# Substitutions in a minibinder against a pentapeptide repeat protein

The target was a pentapeptide repeat-containing protein from Cyanophyceae.

Target sequence: MNAEELYRHYATGERNFSGIDLSNVNLNIAGINQYDPTKNNLSGINLSGANLTRTKMICVNLSGANLRDAYLGRATLTGANLTNADLRNADFDCTDLEGVKLINANLRNAHLGAVILYGADLTNADLFGASLTTADARYLTLCNTIMPDGTVRTEFIDTE

Starting binder: MKRMAIFYQLPDGRTVVAVVTLTSDDRVTVTYDDGGEERTLDMAVDANPQAEAAVRRMRRLAA

Computed backbone of the complex, before any changes:
Amino acid sequence: MNAEELYRHYATGERNFSGIDLSNVNLNIAGINQYDPTKNNLSGINLSGANLTRTKMICVNLSGANLRDAYLGRATLTGANLTNADLRNADFDCTDLEGVKLINANLRNAHLGAVILYGADLTNADLFGASLTTADARYLTLCNTIMPDGTVRTEFIDTE
Amino acid sequence: MKRMAIFYQLPDGRTVVAVVTLTSDDRVTVTYDDGGEERTLDMAVDANPQAEAAVRRMRRLAA
């Protein structure tokens, strides 16, 4: 499936795209510097188990999305909105999450190895059991964030 | 760049947000909050893959 087909089906009210292959697809159909929420809006979409490997999703609205068990390796999610997303068991290996909103996101048991979280917002996010060692944490917002070991942190990481 | 914040896995298996500071060409400190207490680990860059990865990234950003 290509980006135009996905957005067309989404516009008709379809939300179930579980297991779909969107690898190497550019979902930024309005261009990286010109965002149209009606063209880059996928809020509430079910992409559970989807292949999003190397998918470009810069500033895409994925709020409330179901991304359980999704494959997001080497994807670009810079500035994307993942507020309230379900990301349990998602695989983010080497994914660009710079400036991403993960507010209230469920990241339990997610694999976040080598990700870029520069400037990301993890307010109220749940990372219990997640793996994210060596992830770039510069300018990261932690507020009531459940850490991988279950402890709760509130801290803005103001270091270059 | 002489320091970088990363998610760092401690020897006991916990993962913390730590600041890795390059203190010489081949040594770093890893500083993190542990239950309200600041803790610091001092090590050679090449003794820990996480430290080595952080230093490599710091050097790329400085280039």
């Amino acid at each position: 499936m290509n980006a135009e087909e996905l957005y067309r089906h989404y516009a008709t009210g379809e939300r179930n795209f579980s297991g779909i292959d969107l690898s190497n697809v550019n979902l930024n159909i309005a261009g990286i510097n010109q965002y149209d929420p009606t063209k880059n809006n996928l809020s509430g979409i079910n992409l559970s188990g989807a292949n999003l490997t190397r998918t470009k999703m810069i500033c895409v609205n994925l709020s409330g999305a179901n991304l359980r068990d999704a494959y997001l390796g080497r994807a670009t999610l810079t500035g994307a909105n993942l507020t309230n997303a379900d990301l349990r068991n998602a695989d983010f290996d080497c994914t660009d999450l710079e400036g991403v909103k993960l507010i209230n996101a469920n990241l339990r048991n997610a694999h976040l190895g080598a990700v870029i979280l520069y400037g990301a917002d993890l307010t109220n996010a749940d990372l219990f059991g997640a793996s994210l060692t060596t992830a770039d944490a510069r300018y990261l917002t932690l507020c009531n964030t459940i850490m991988p070991d279950g402890t709760v942190r509130t801290e803005f990481i103001d270091t270059e | 760049m002489k320091r970088m914040a990363i998610f760092y896995q401690l020897p006991d298996g916990r993962t913390v947000v730590a600041v890795v500071t390059l203190t010489s060409d081949d040594r770093v400190t890893v500083t993190y909050d542990d239950g309200g207490e600041e803790r610091t680990l001092d090590m050679a860059v090449d003794a820990n893959p996480q430290a080595e990865a952080a230093v490599r990234r710091m050097r790329r950003l400085a280039a």

All structures and binding changes described here were predicted by computation, not observed in experiments.

## F7M and Q50M

F7, in the binder's first strand, lay against target L132, A135, A137, L140 and M147 and made backbone hydrogen bonds with T134 and A135. Q50, in the binder's helix, touched target T134. Following F7M and Q50M, predicted binding was reduced. The variant could not be placed reliably on the target, so the cause was unclear, and the starting design remained the running best.

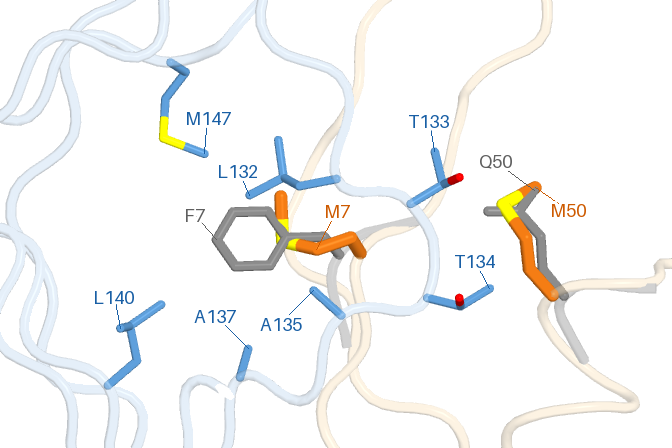
F7M and Q50M laid onto the earlier pose near target L132, T134 and L140, with old side chains gray, new ones orange and target residues blue. Throughout, dashed lines are the polar contacts of just the one model drawn; the text counts only contacts that most of the models share.

## A5Q, T15Q and L61D

Binder A5 made a backbone hydrogen bond with target A137 and also touched R138 and T159. T15, in the binder's second strand, met target P148, and L61, in the helix, grazed target R138. Together, A5Q, T15Q and L61D likely disfavored complex formation. No dependable binding geometry emerged to show which substitution mattered.

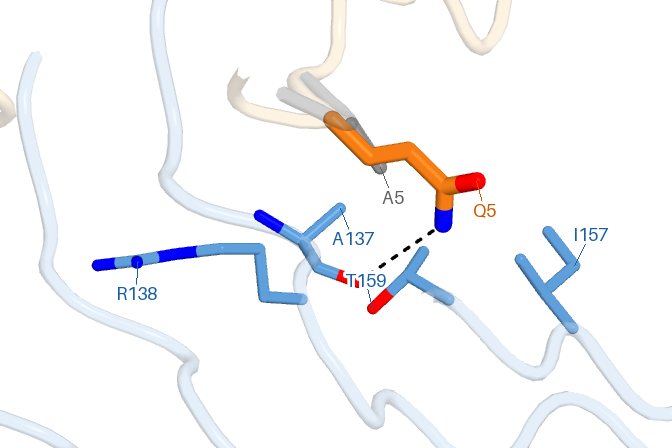
A5Q beside target A137, R138, I157 and T159.

## I6V, F7M and D33E

Binder I6 rested on target T134, next to F7 in its hydrophobic patch, while D33, in the third strand, only brushed target R153. With I6V, F7M and D33E, the binder was likely looser than the running best. Its position was uncertain. Both variants carrying F7M had now lost, suggesting that flexible methionine was a poor substitute for the ring, although it was never tested alone.

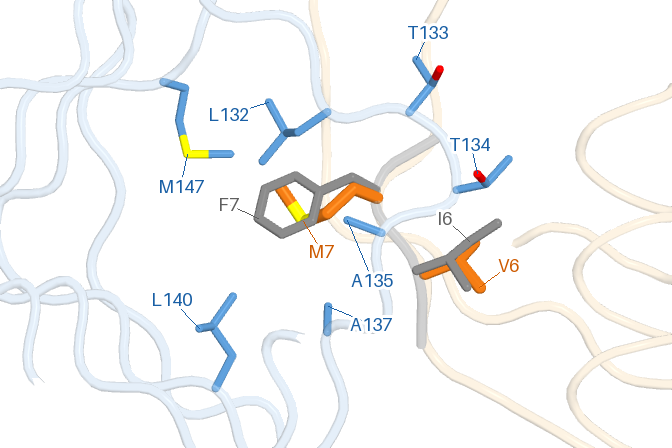
F7M and I6V laid onto the earlier pose near target L132, T134, L140 and M147.

## T15V and Q50I

Binder T15 touched target P148, and binder Q50 touched target T134. Replacing these polar residues with branched hydrophobic ones, through T15V and Q50I, was predicted to be about neutral for binding. The complex was too uncertain to interpret, and neither substitution was kept.

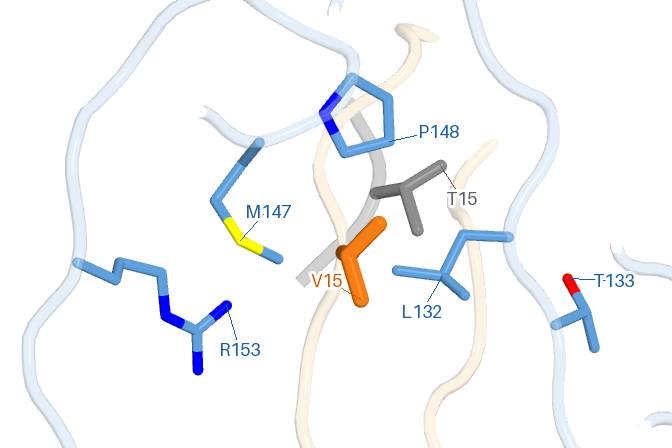
T15V near target L132, M147 and P148.

## F7L and Q50D

The binder's F7 ring sat among target L132, L140 and M147, and its Q50 lay against target T134. Following F7L and Q50D, predicted binding was greatly enhanced, and this variant became the running best.

The binder shifted on the target. L7 contacted target L132, T134 and L140 and kept a backbone hydrogen bond to T134, while D50 hydrogen-bonded to target T133. Binder M4, T15 and A53 gained contacts with target D136, M147 and A114, respectively, while A5 and I6 lost their packing against target A137 and T134. The smaller but still hydrophobic leucine may have let the binder settle differently, though its effect could not be separated from that of D50.

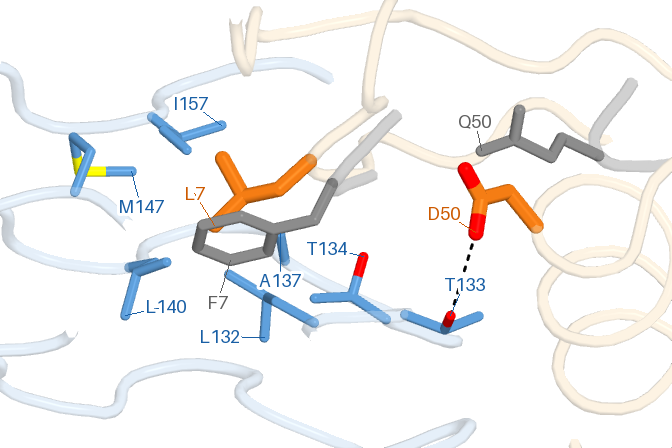
F7L and Q50D with target L132, T133, T134 and L140.

## M4L and R57H

M4, in the binder's first strand, touched target D136 and R138. R57, in the helix, formed salt bridges with target E98 and D136 and lay against I116 and A135, close to the like charge of R138. M4L with R57H likely disfavored complex formation, and the pair was dropped.

L4 kept the methionine's contacts. H57 stayed against target I116, A135 and D136 and hydrogen-bonded to D136. The exchange gave up the salt bridges but also removed a possible repulsion, so the contacts alone did not settle why the variant lost.

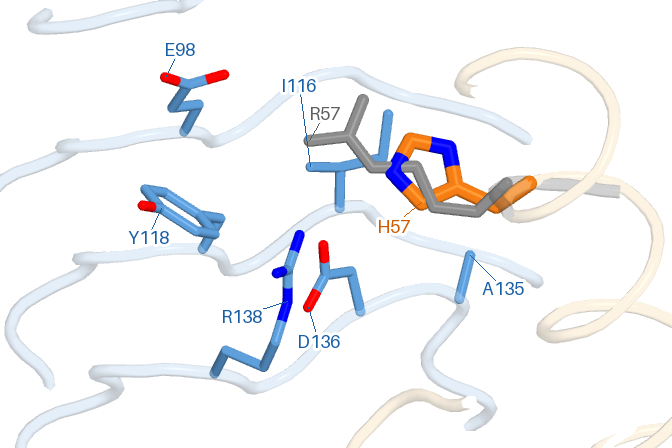
R57H among target E98, I116, D136 and R138.

## M4L, L7F and D50Q

Binder M4 touched target D136 and R138, L7 met target L132, T134 and L140, and D50 hydrogen-bonded to target T133. With M4L and the reversions L7F and D50Q, the binder was likely looser than the running best.

L4 kept only R138, and Q50 returned to target T134. F7 regained its broad hydrophobic contacts and reached target L117, but binder T15 lost target M147, and binder A53 lost target A114 and A135. A well-surrounded ring may have come at the expense of the fit elsewhere.

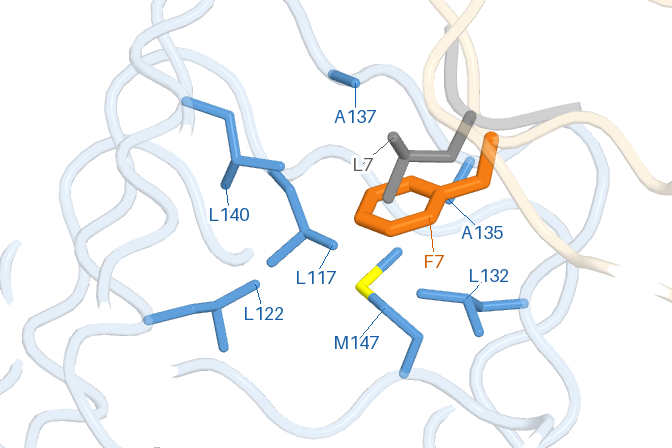
L7F among target L117, L132, L140 and M147.

## M4L and T15W

Binder M4 lay against target D136 and R138, and the small binder T15 touched target M147. M4L with T15W was predicted to be favorable for binding, and both were carried forward in the new running best.

L4 preserved the old contacts, although neighboring A5 lost target R138. W15 spread across target L132, M147 and P148 and hydrogen-bonded with R153 through backbone. The large indole probably covered nonpolar surface that threonine could not reach. It was the likelier source of the gain, but no variant isolated it.

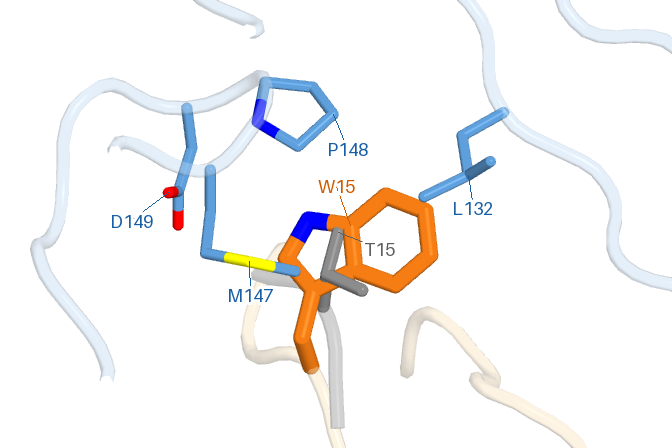
T15W against target L132, M147 and P148.

## I6F, L7N and A53L

In the new running best, binder L7 contacted target T134, L140 and I157 and kept its backbone hydrogen bond to T134. Binder I6 skimmed target T134 through A137, and A53, in the helix, sat against target A114 and A135. Following I6F, L7N and A53L, predicted binding was sharply reduced. No reliable arrangement was found. A polar amide in the hydrophobic patch, or crowding by either larger side chain, could have been responsible.

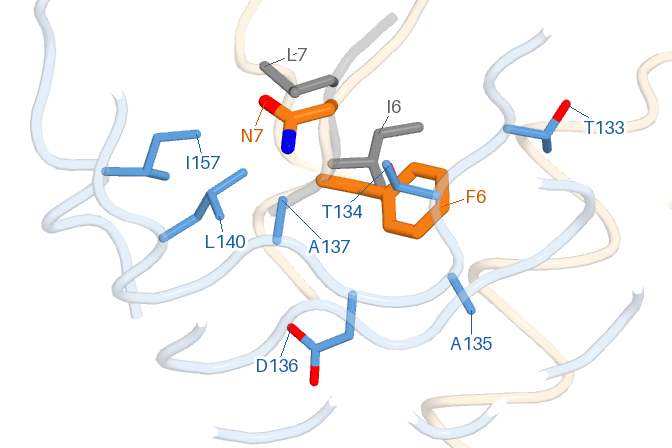
L7N and I6F laid onto the earlier pose near target T134, L140 and I157.

## A5M, R56G and R57L

Binder A5 made its backbone hydrogen bond with target A137. In the helix, R56 grazed target C94 and A114, and R57 formed salt bridges with target E98 and D136. A5M, R56G and R57L likely disfavored complex formation strongly.

M5 kept the hydrogen bond and touched target R138 and T159, G56 made no lasting contact, and binder M1 lost target R138. L57 still lay against target I116, A135 and D136 but offered the aspartate no polar partner. That may have been costly, as may glycine's tendency to destabilize a helix.

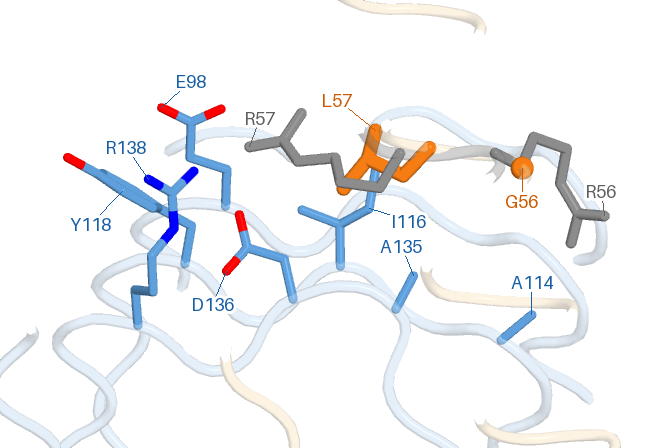
R57L and R56G near target E98, A114, I116 and D136.

## M1L, L4A and L7Q

M1, at the binder's N-terminus, touched target R138. Binder L4 met target D136 and R138, and L7 lay against target T134, L140 and I157. With M1L, L4A and L7Q, the binder was likely much looser than the running best. Its placement was unresolved, but the variant plausibly suffered from both a shortened side chain at position 4 and a polar one at position 7.

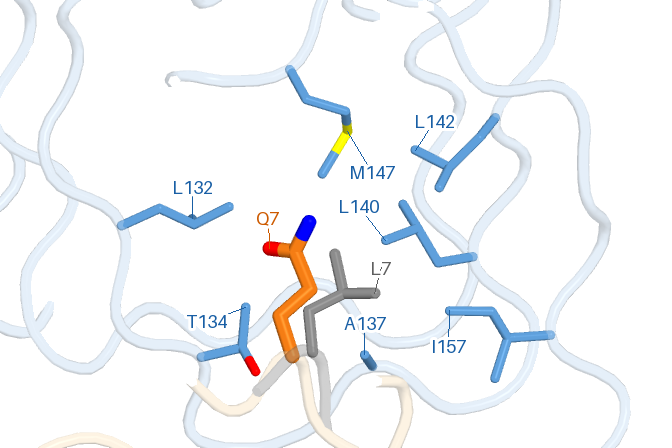
L7Q laid onto the earlier pose near target T134, L140 and I157.

## L7K, P49G and A54V

Binder L7 occupied the patch formed by target L140 and I157. In the helix, P49 and A54 made only glancing contact with target T133 and A135, respectively. L7K, P49G and A54V were predicted to be highly unfavorable for binding. The model gave no trustworthy complex. Burying lysine's charge among hydrophobic residues would be expensive, though the helix substitutions may also have contributed.

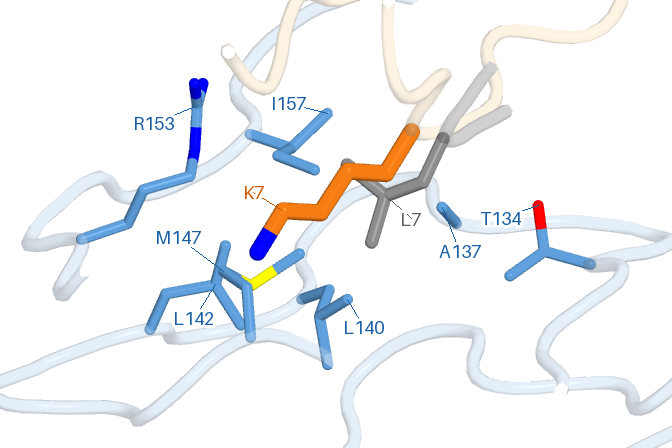
L7K laid onto the earlier pose near target L140, M147, R153 and I157.

## A5V and A54S

Binder A5 paired with the backbone of target A137, and binder A54 brushed target A135. Following A5V and A54S, predicted binding was essentially unaltered, and the running best was retained.

V5 kept the backbone bond and touched target R138, I157 and T159, while S54 hydrogen-bonded to the backbone of target A135. Binder I6 gained packing against target T134 as L7 lost it, and binder R57 lost target A135. The gains and losses may have canceled.

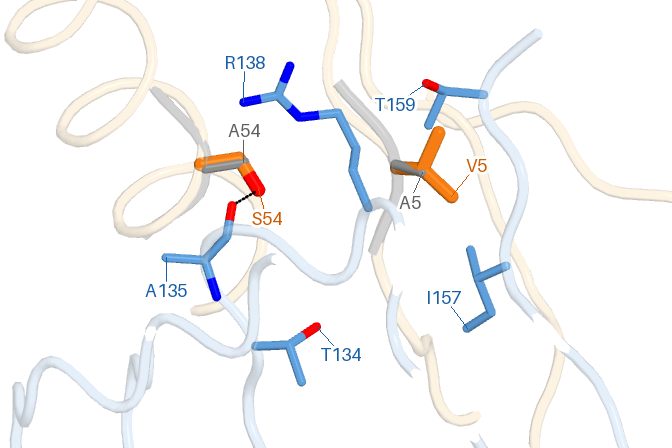
A5V and A54S near target A135, R138, I157 and T159.

## L7F and V17I

Binder L7 touched target T134, L140 and I157, and V17, in the second strand, also rested on I157. L7F with V17I likely weakened complex formation considerably. The binder could not be positioned with confidence. Enlarging two side chains that shared a target neighbor may have crowded the site.

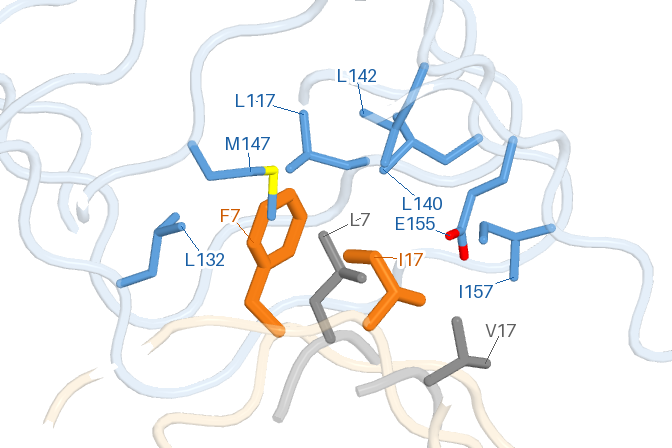
L7F and V17I near target L132, L140, M147 and I157.

## L4A and R57L

Binder L4 and R57 both contacted target D136, with L4 also touching target R138 and R57 also forming a salt bridge to target E98. With L4A and R57L, the binder was likely far looser than the running best. No clear binding mode emerged. Each substitution had already appeared in a large loss, consistent with a need for both packing and a polar partner around target D136.

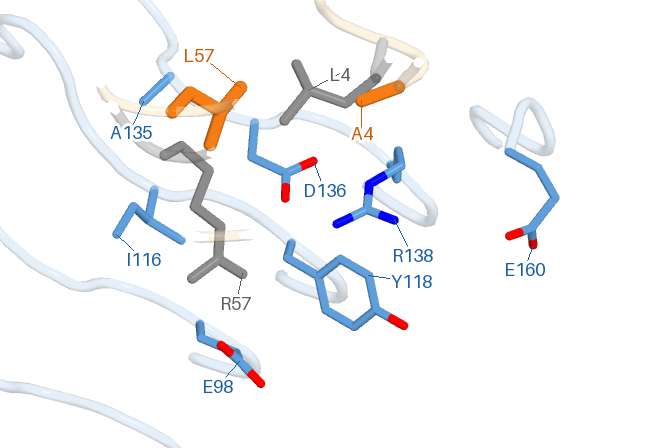
R57L and L4A laid onto the earlier pose near target E98, D136 and R138.

## L7F, A53G and A54V

Binder L7 met target T134, L140 and I157, A53 sat against target A114 and A135, and A54 grazed target A135. L7F, A53G and A54V were predicted to be strongly unfavorable for binding.

F7 contacted target L132, A135, A137, L140 and M147, G53 had no stable contact, and V54 touched target T134. Binder A5 and I6 gained contacts, but M1 lost target R138, and W15 lost target M147 and its hydrogen bond with R153. The phenyl ring may have competed with the tryptophan for M147, while glycine removed a small support under the helix.

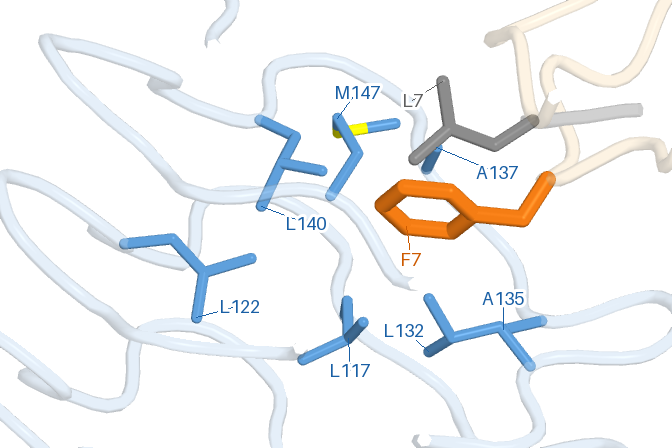
L7F among target L117, L132, L140 and M147.

## M1W, L7G and G13Y

Binder M1 touched target R138, L7 lay against target T134, L140 and I157, and G13, in the second strand, just reached target D149. Following M1W, L7G and G13Y, predicted binding was greatly reduced. The complex was poorly defined. Glycine at position 7 would leave the hydrophobic patch unfilled and make the strand more flexible, although the added aromatic residues could not be ruled out as causes.

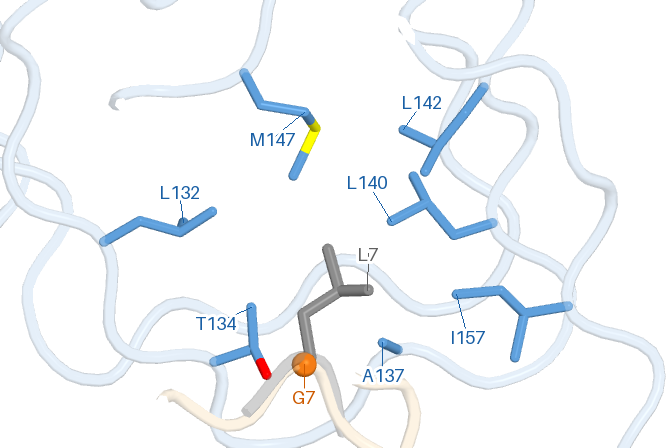
L7G laid onto the earlier pose near target T134, L140 and I157.

## N48D, D50Q and R57H

N48, in the binder loop before the helix, had no lasting target contact, and D50 by now only skimmed target T133 and T134. Binder R57 formed salt bridges with target E98 and D136, close to the positive R138. N48D, D50Q and R57H likely favored complex formation, and all three entered the running best.

D48 stayed off the target, and Q50 touched it only lightly. H57 lay against target I116, A135 and D136 and hydrogen-bonded to D136, without placing arginine's charge near R138. However, the same histidine contacts had appeared in an earlier losing variant, so they did not explain the gain. Aspartate just before a helix can stabilize its start, which offered another untested possibility.

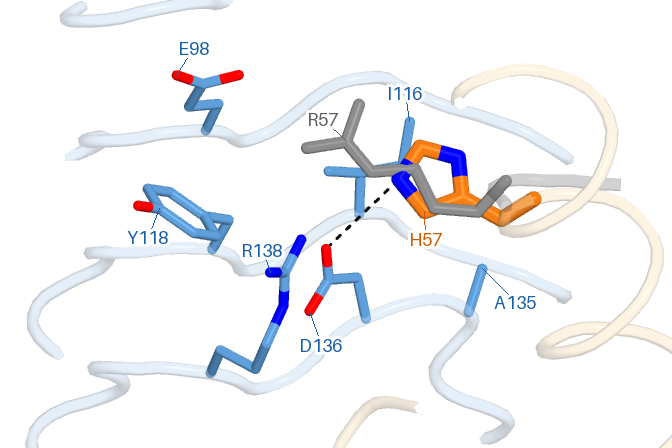
R57H among target E98, I116, D136 and R138.

## A5H and I6M

Binder A5 made its backbone hydrogen bond with target A137 and touched T159, while binder I6 brushed target T134 through A137. With A5H and I6M, the binder was likely much looser than the running best, and neither was kept. There was no reliable complex to inspect. The rigid histidine ring may have fitted poorly where the backbones met, or losing the strand-favoring isoleucine may have unsettled the pairing.

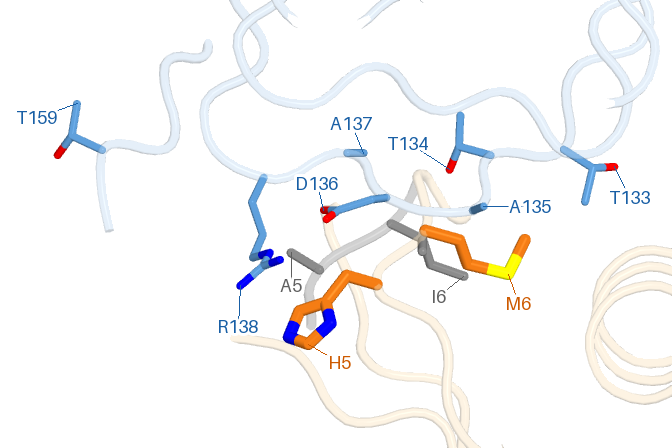
A5H and I6M near target T134, A137, R138 and T159.

## The resulting design and the target's preferences

The best design overall came from the N48D, D50Q and R57H variant. It differed from the start by M4L, F7L, T15W, N48D and R57H, with position 50 back at glutamine. It was predicted to bind far better than the start, through a confidently modelled interface.

Final binder: MKRLAILYQLPDGRWVVAVVTLTSDDRVTVTYDDGGEERTLDMAVDADPQAEAAVRHMRRLAA

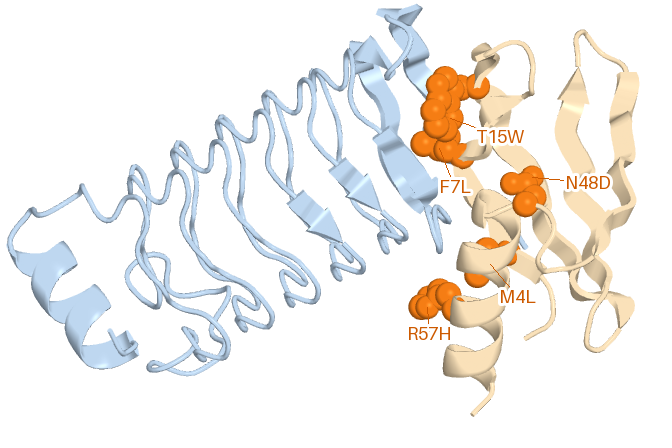
The final complex, with the target pale blue, the binder pale orange and side chains that differ from the start shown as orange spheres.

The predictions favored a binder strand hydrogen-bonded along the target, with A5 at target A137 and L7 at target T134. Position 7 appeared to need a medium-sized, branched hydrophobic side chain against target L140 and I157. Every variant that replaced this leucine lost, whether with a polar residue, lysine, glycine or phenylalanine, though always alongside other substitutions. Nearby, the favored design had a large aromatic residue at position 15 covering target L132, M147 and P148, and valine at position 17 against target I157.

Around target D136, the predictions favored leucine at binder position 4 and a side chain at position 57 capable of both packing against target I116 and making a polar contact with D136, as histidine and arginine did. Alanine suited positions 5 and 53, and valine was tolerated at 5 in a variant that also carried A54S. The predictions argued against alanine at 4, leucine at 57, glycine within the helix and, above all, polarity or an empty space at 7. They also gave no consistent reward for additional contacts, which often came with losses elsewhere in the interface.